User: A tryptophan just ahead of the catalytic cysteines stands out at this site on a TlpA family protein disulfide reductase from an Acidobacteriota bacterium. How does this 85-residue minibinder meet it?

Target: MAHPSRILGRWLLAAALGLVLASPAGAGTQVGQPAEGFTLTSVEGGQSVRLADLKGKPTLVVFWATWCPPCRKEIPDLKALHREFGPKGLNLLAVAVAFRESKEDVVRFKKDYELPYPVLWDEENRVSEVYGVAGIPTVILVDPEGVIRYRQHYLDESLRTLLQTYLPKG

Starting binder: MISLDEFIDEVLRRVLELNDDDEIERLYDEYDDDGEIVYKGKFYLPKRGLYFLLEIEKDDGKLYAIAFIYNEDGDDLFVLMLKRN

The two are predicted to dock like this:
């Protein structure tokens, strides 16, 4: 059933501040909080990554999807960050959401777009739900002590500045 | 169980919250009982100068929403995803 509506209705709504304060399982994954742990497997299989095992080095966690236009636009910048900071100790994890795509779609995309960093599969969106990820891309920097220091829907100069804090210059 | 119209309202509320905004204009929408996509809508946030396209699909009794948010120049900014039973 199609009901084309006429052009232009305005909604003057205050944001409904309900008693439901929680982002569901993602409450408490704000900047300044310890990152919630996870273990995920690469989309190709065989490799598991446990976030807690990456302490001692910064970890950039990026939630994305192959069909997401702004996620795709970030790929060159993510490749550049990986190329510059990976040898200096940055862990870059691209977590593909299980939403309107299959693991096999992501494997094909990684191959076709030559993604050089680990791409992990968020089976049943368990990790994205824990992190309260409703919007993608979501870019999270976890510092060497396991604390979240950056959370945005984009990459910017402040992220680069933070990486230089935790990693050797040059 | 949430209805389609209630879910649409929930998505609009979440978009307003995400953008710290209290005004949204519905530019166009249509319903489709027979398709995988049961609702499409186009909206405008005049305070921020943002558009978004909302698609809602129904699969296995669940409602899934994707909102593609972009600016007045056509640059894609991010995508919002929600689901409900």
């Amino acid at each position: 059933m199609a009901h084309p509506s006429r052009i232009l209705g305005r909604w003057l709504l205050a944001a409904a501040l309900g008693l439901v304060l929680a982002s569901p399982a993602g409450a408490g994954t704000q900047v300044g909080q310890p990152a919630e742990g996870f273990t995920l497997t690469s989309v190709e299989g065989g490799q598991s990554v446990r976030l807690a095992d990456l302490k001692g080095k910064p970890t950039l966690v990026v939630f994305w999807a192959t069909w997401c236009p702004p996620c795709r636009k970030e790929i060159p910048d993510l490749k550049a960050l990986h190329r510059e900071f990976g040898p200096k100790g940055l862990n870059l994890l691209a977590v593909a959401v299980a939403f309107r795509e299959s693991k096999e779609d992501v494997v094909r995309f990684k191959k076709d777009y030559e993604l050089p960093y680990p791409v992990l599969w968020d089976e049943e969106n368990r990790v994205s739900e824990v992190y309260g990820v409703a919007g993608i891309p979501t870019v999270i920097l976890v510092d060497p002590e396991g604390v979240i220091r950056y959370r945005q829907h984009y990459l910017d100069e402040s992220l680069r500045t933070l990486l230089q804090t935790y990693l050797p210059k040059g | 169980m949430i209805s389609l119209d209630e879910f649409i309202d929930e998505v609009l509320r979440r978009v307003l919250e995400l953008n710290d905004d209290d005004e949204i204009e519905r530019l166009y929408d249509e319903y489709d009982d027979d398709g995988e996509i049961v609702y499409k809508g186009k909206f405008y946030l005049p305070k921020r100068g943002l558009y978004f396209l909302l698609e809602i699909e129904k699969d296995d009794g669940k409602l899934y929403a994707i909102a593609f948010i972009y600016n007045e120049d056509g640059d894609d900014l991010f995508v919002l995803m929600l689901k409900r039973n």

Expert: The structures and all effects on binding here come from prediction, so they are plausible estimates rather than measurements. That tryptophan, the target's W67, touches binder residues I66, F68, V79 and M81. The backbones of V79 and M81 also hydrogen-bond to those of the target's I136 and A134, while the binder's E55 and E57 form salt bridges with the target's R100.

User: What does I24T do in the binder's loop?

Expert: I24 only grazes the target's W11, and the modelled interaction is about as strong after the substitution. The binder repositions, with threonine making no lasting contact, so that touch probably matters little.

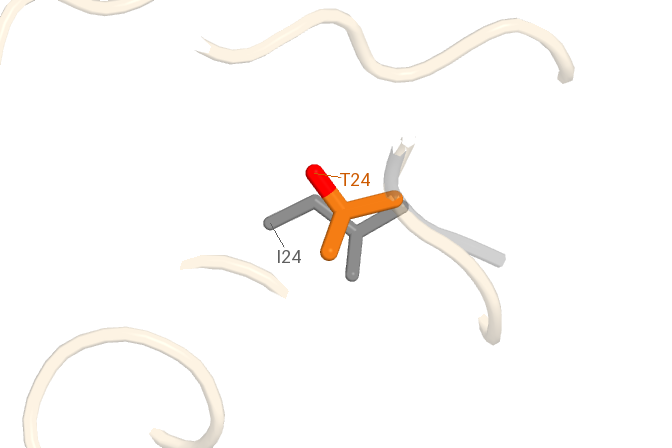
I24T with no target residue near enough to draw; close-ups show the old side chain in gray, the new in orange and target residues in blue. Here and below, any dashes link polar atoms that lie close in one sampled model; a bond that most other predictions lack is treated as absent in the text.

User: And L27F, in the first strand?

Expert: L27 has no regular partner on the target. Predicted binding holds level. The pose moves, but the larger ring finds no partner either.

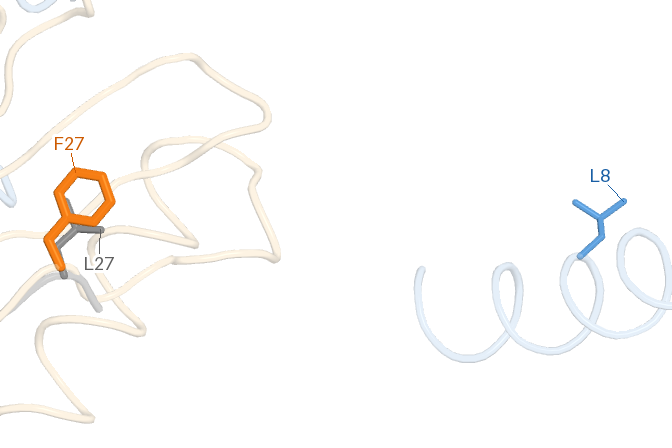
L27F with the target's L8.

User: What about F78E, in the fifth strand?

Expert: F78 rests against the target's H153. The modelled interaction hardly changes. Glutamate hydrogen-bonds to H153 and touches the target's G135, but the binder shifts and its L80 leaves the target's A134. Gains and losses may cancel.

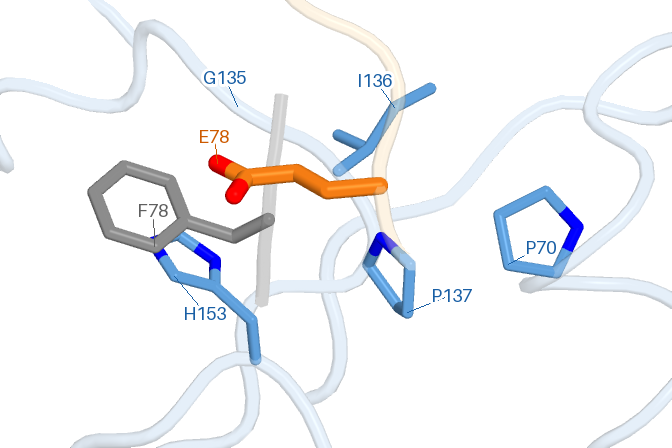
F78E with the target's G135, P137 and H153.

User: Does reversing a charge with R26E matter?

Expert: R26, in the first strand, makes no consistent target contact, and computed binding stays much the same. In an altered pose, glutamate brushes the target's I7 and L8, apparently too lightly to count.

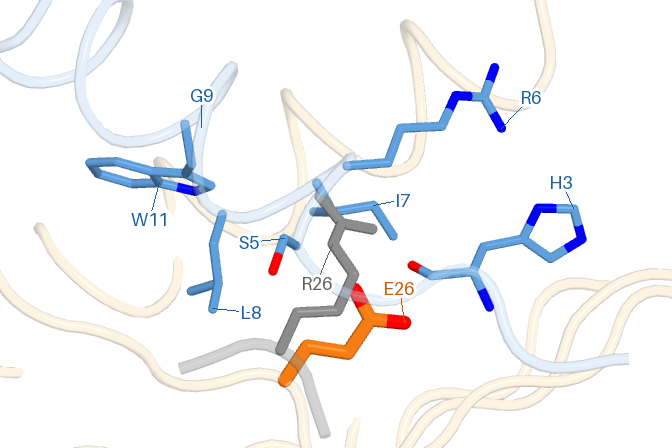
R26E with target residues including R6, I7 and L8.

User: How does D75W fare?

Expert: The loop residue D75 lightly touches the target's K73. With tryptophan, the modelled interaction gets weaker. The binder moves and the ring settles on nothing. Losing a negative charge near lysine could contribute, though the contacts offer no firm explanation.

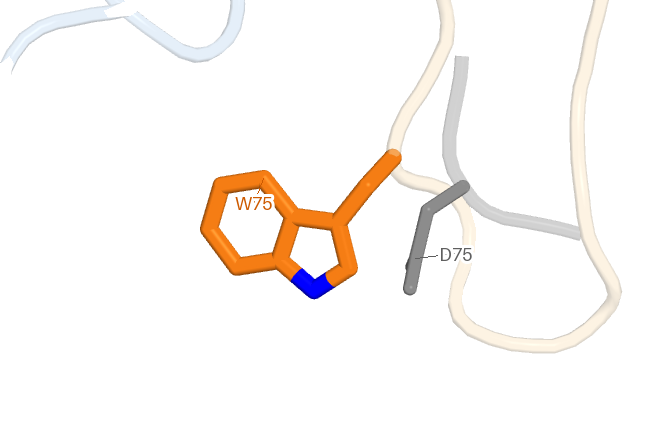
D75W, with no target residue close enough to show.

User: What happens with Y28D?

Expert: Y28 is a first-strand residue with no dependable hold on the target. Predicted strength is essentially unchanged. Aspartate also stays out of the interface, although the pose differs.

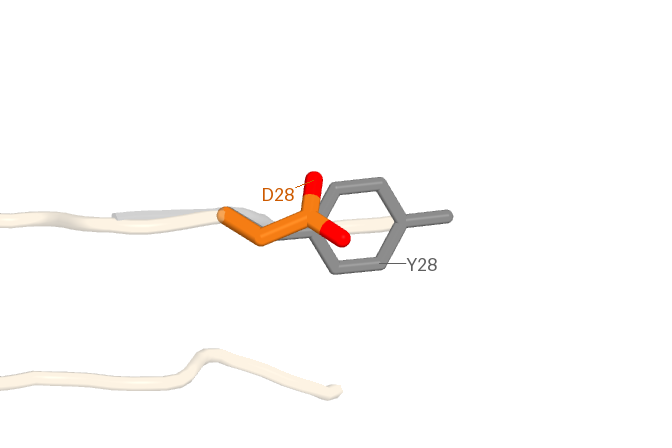
Y28D, with no target residues drawn.

User: And L77I, in the fifth strand?

Expert: L77 skims the target's P70, P137 and H153. This step leaves the modelled interaction about even. Isoleucine skims only P70, and as the binder resettles, its F78 reaches the target's G135. Such light contacts seem interchangeable.

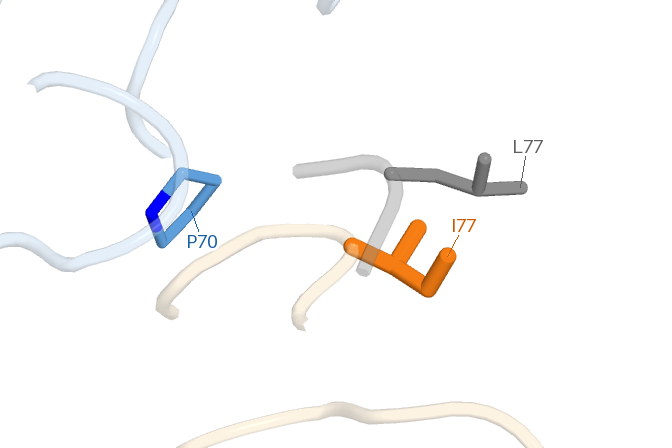
L77I with the target's P70.

User: What comes of D32I?

Expert: D32, in the first strand, does not reliably reach the target. Computed binding is similar afterward. The pose changes, but isoleucine finds no hydrophobic surface there to use.

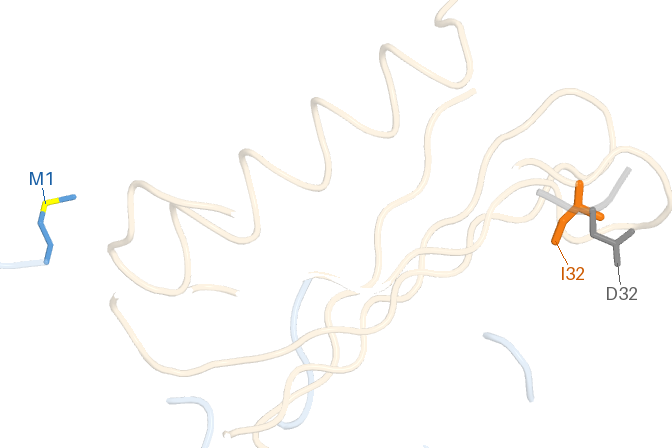
D32I with the target's M1.

User: What does an extra methylene do in V79I?

Expert: V79, in the fifth strand, lies against the target's W67 and P70 and makes the backbone hydrogen bond to I136. The modelled interaction becomes far weaker. Isoleucine keeps all of this and adds side-chain contact with the target's C68 and I136, but the binder shifts and its F68 loses the target's P69. Valine probably fills the space already, so extra bulk displaces neighboring packing.

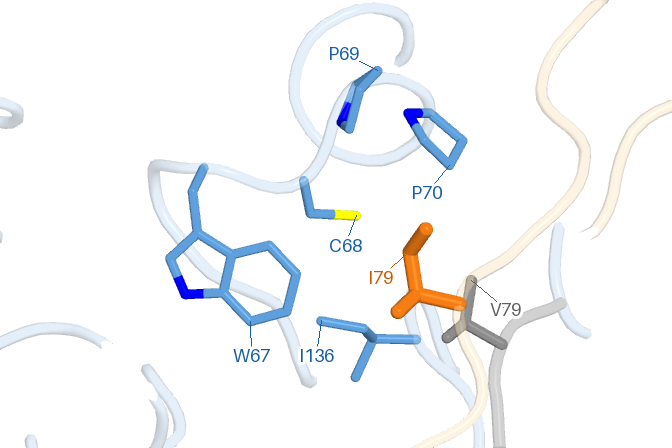
V79I with the target's W67, C68, P69, P70 and I136.

User: What about an aromatic residue at 26, R26Y?

Expert: R26 has no stable contact to lose, and predicted binding stays put. The pose changes without tyrosine engaging the target. Together with R26E, this suggests a tolerant position.

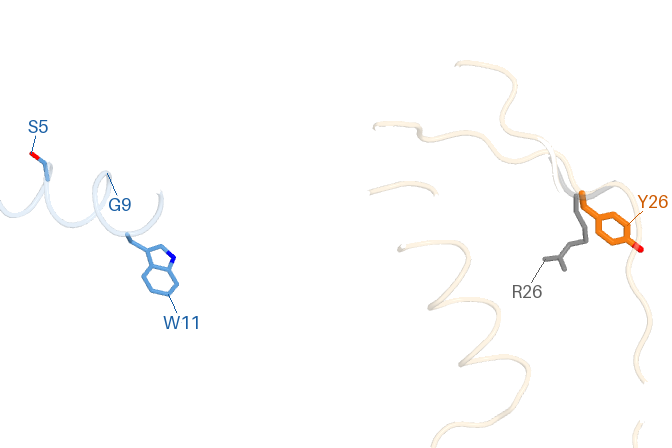
R26Y with the target's S5, G9 and W11.

User: And P46E?

Expert: P46 occupies a loop with no persistent target contact. The modelled interaction is neither stronger nor weaker to any real degree. Glutamate stays unengaged, while a changed pose brings the binder's L18 against the target's V20, to no evident benefit.

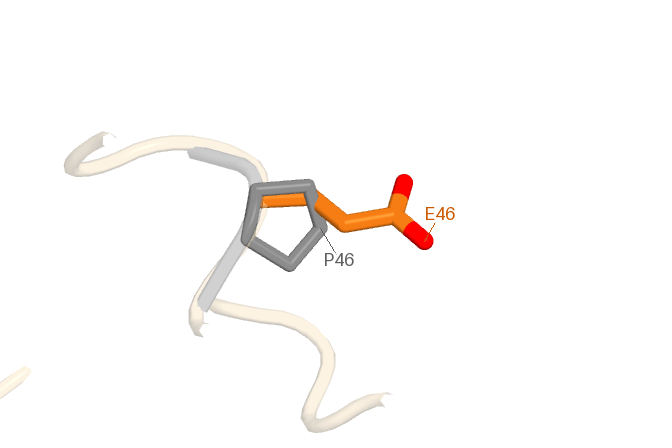
P46E, with no target residue within drawing range.

User: How does L18E fare, in the first helix?

Expert: L18 just brushes the target's H153. The modelled interaction gets stronger, and this design becomes the current lead. Glutamate hydrogen-bonds to H153, while the binder shifts and its K83 loses a salt bridge with the target's E129. A carboxylate plausibly suits the polar histidine ring better than a glancing leucine. F78E also bonded to H153 without a net gain, so where the bond comes from may matter.

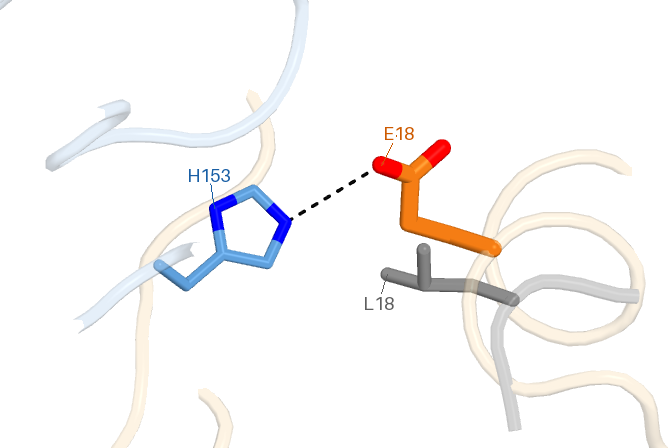
L18E with the target's H153.

User: With E18 carried forward, what does E57K do?

Expert: E57, in the third strand, forms a salt bridge with the target's R100. Predicted binding roughly matches the current lead's. Lysine loses the bridge and makes no replacement contact, so that pairing appears dispensable here.

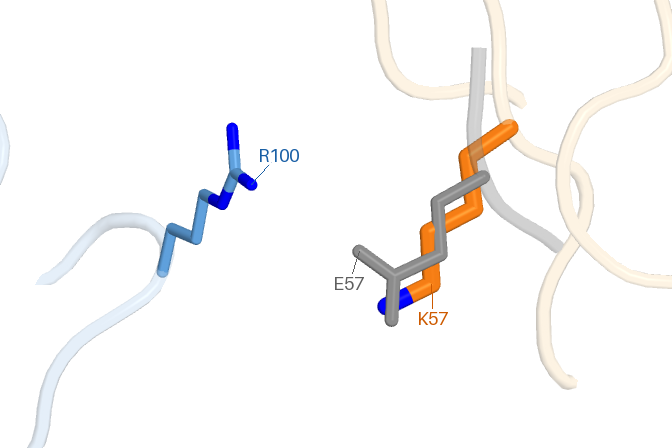
E57K with the target's R100.

User: What about adding a hydroxyl with F78Y?

Expert: F78 leans on the target's H153, and the modelled interaction shows little change. Tyrosine keeps that contact. In a shifted pose, the binder's E23 forms a salt bridge with the target's R10, R26 meets I7 and Y31 meets H3, but these contacts near the target's N-terminus seem to add little.

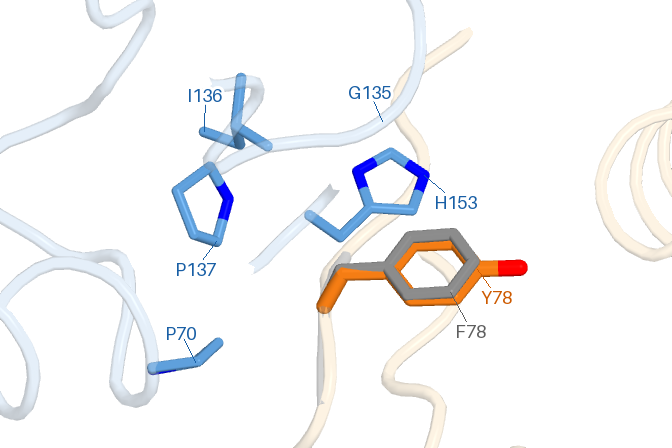
F78Y with the target's G135, P137 and H153.

User: And I66V, in the fourth strand?

Expert: I66 nestles against the target's W67, F99 and R100. Computed strength remains comparable. Valine reaches the same residues, so isoleucine's extra carbon seems unnecessary.

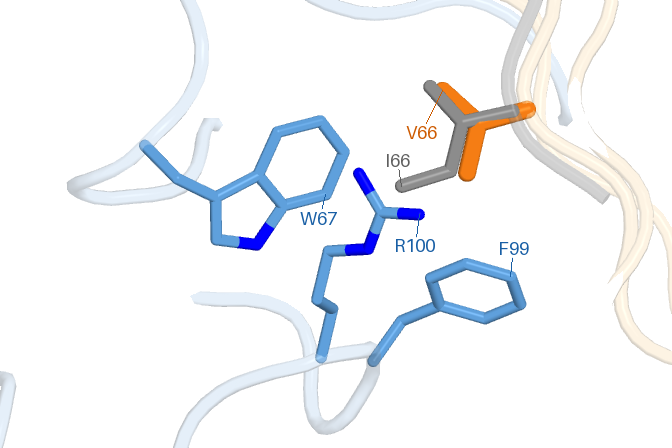
I66V with the target's W67, F99 and R100.

User: What about I66R at the same position?

Expert: It replaces the same isoleucine beside W67, F99 and R100. The modelled interaction grows far stronger, making this the current lead. Arginine retains those contacts, despite bringing a positive charge close to R100. Meanwhile, the binder's E36 and D59 gain salt bridges to R100, and D59 also presses against it.

Arginine's long stem may preserve the packing that isoleucine and valine provide, while its charged tip could favor the aromatic rings or help arrange the nearby acids. Those acids would plausibly offset the repulsion.

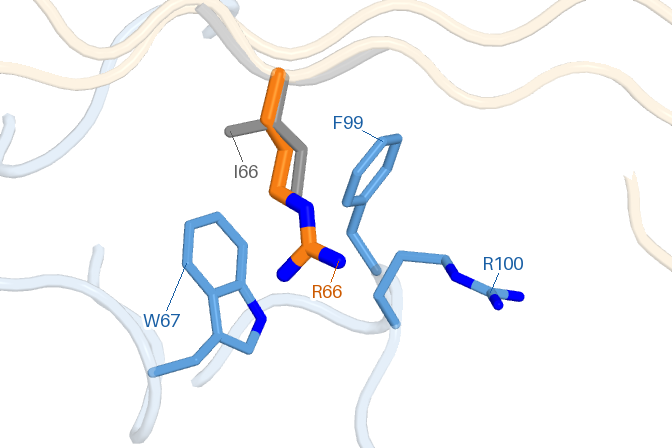
I66R with the target's W67, F99 and R100.

User: With E18 and R66 in place, what does M81P do?

Expert: M81, in the fifth strand, contacts the target's W67, V97, F99 and I136 and makes the backbone hydrogen bond to A134. Proline leaves the modelled interaction much weaker. Only the W67 and F99 contacts survive, the binder moves, and its F68 comes away from W67. Proline lacks both a backbone NH and methionine's reach, which likely explains losing the hydrogen bond and the packing together.

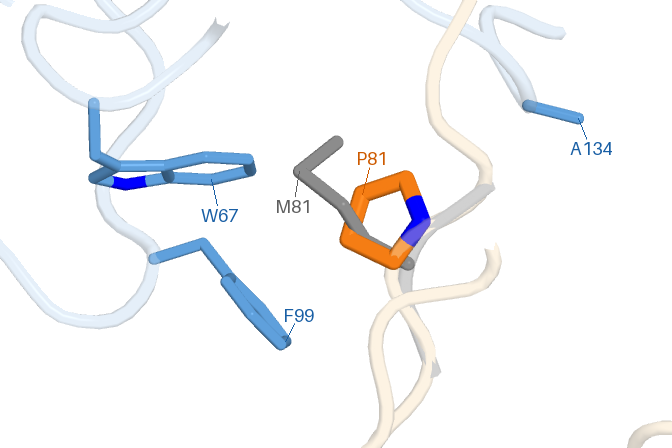
M81P with the target's W67, F99 and A134.

User: Which design comes out best overall?

Expert: The one carrying L18E and I66R. Its predicted interaction is far stronger than the starting binder's, and its interface is modelled with confidence.

Final binder: MISLDEFIDEVLRRVLEENDDDEIERLYDEYDDDGEIVYKGKFYLPKRGLYFLLEIEKDDGKLYARAFIYNEDGDDLFVLMLKRN

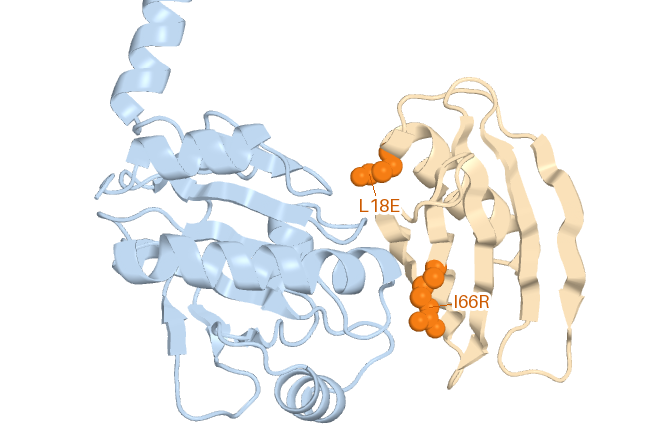
The final complex, with the target in pale blue, the binder in pale orange and side chains that differ from the start as orange spheres.

User: What does this target want from a binder?

Expert: The predictions favor a strand that hydrogen-bonds to the backbone of the target's I136 and A134, with a compact valine at binder position 79 and a long hydrophobic residue such as methionine at 81. Around these, the binder's F68 covers the target's W67 and P69, Y64 meets F99 and R100, L80 meets A134, and D76 lies against P69 and P70.

They also favor arginine at binder position 66, against the target's W67, F99 and R100, with the acids E36 and D59 pairing with R100. The binder's E57 joins them, though it was replaceable before R66 arrived. The target's H153 suits a hydrogen-bonding glutamate at binder position 18, while position 78 accepts phenylalanine, tyrosine or glutamate.

The predictions argue against extra bulk at binder position 79, proline at 81 and tryptophan at 75. Substitutions at positions with little or no target contact mostly leave modelled binding where it is.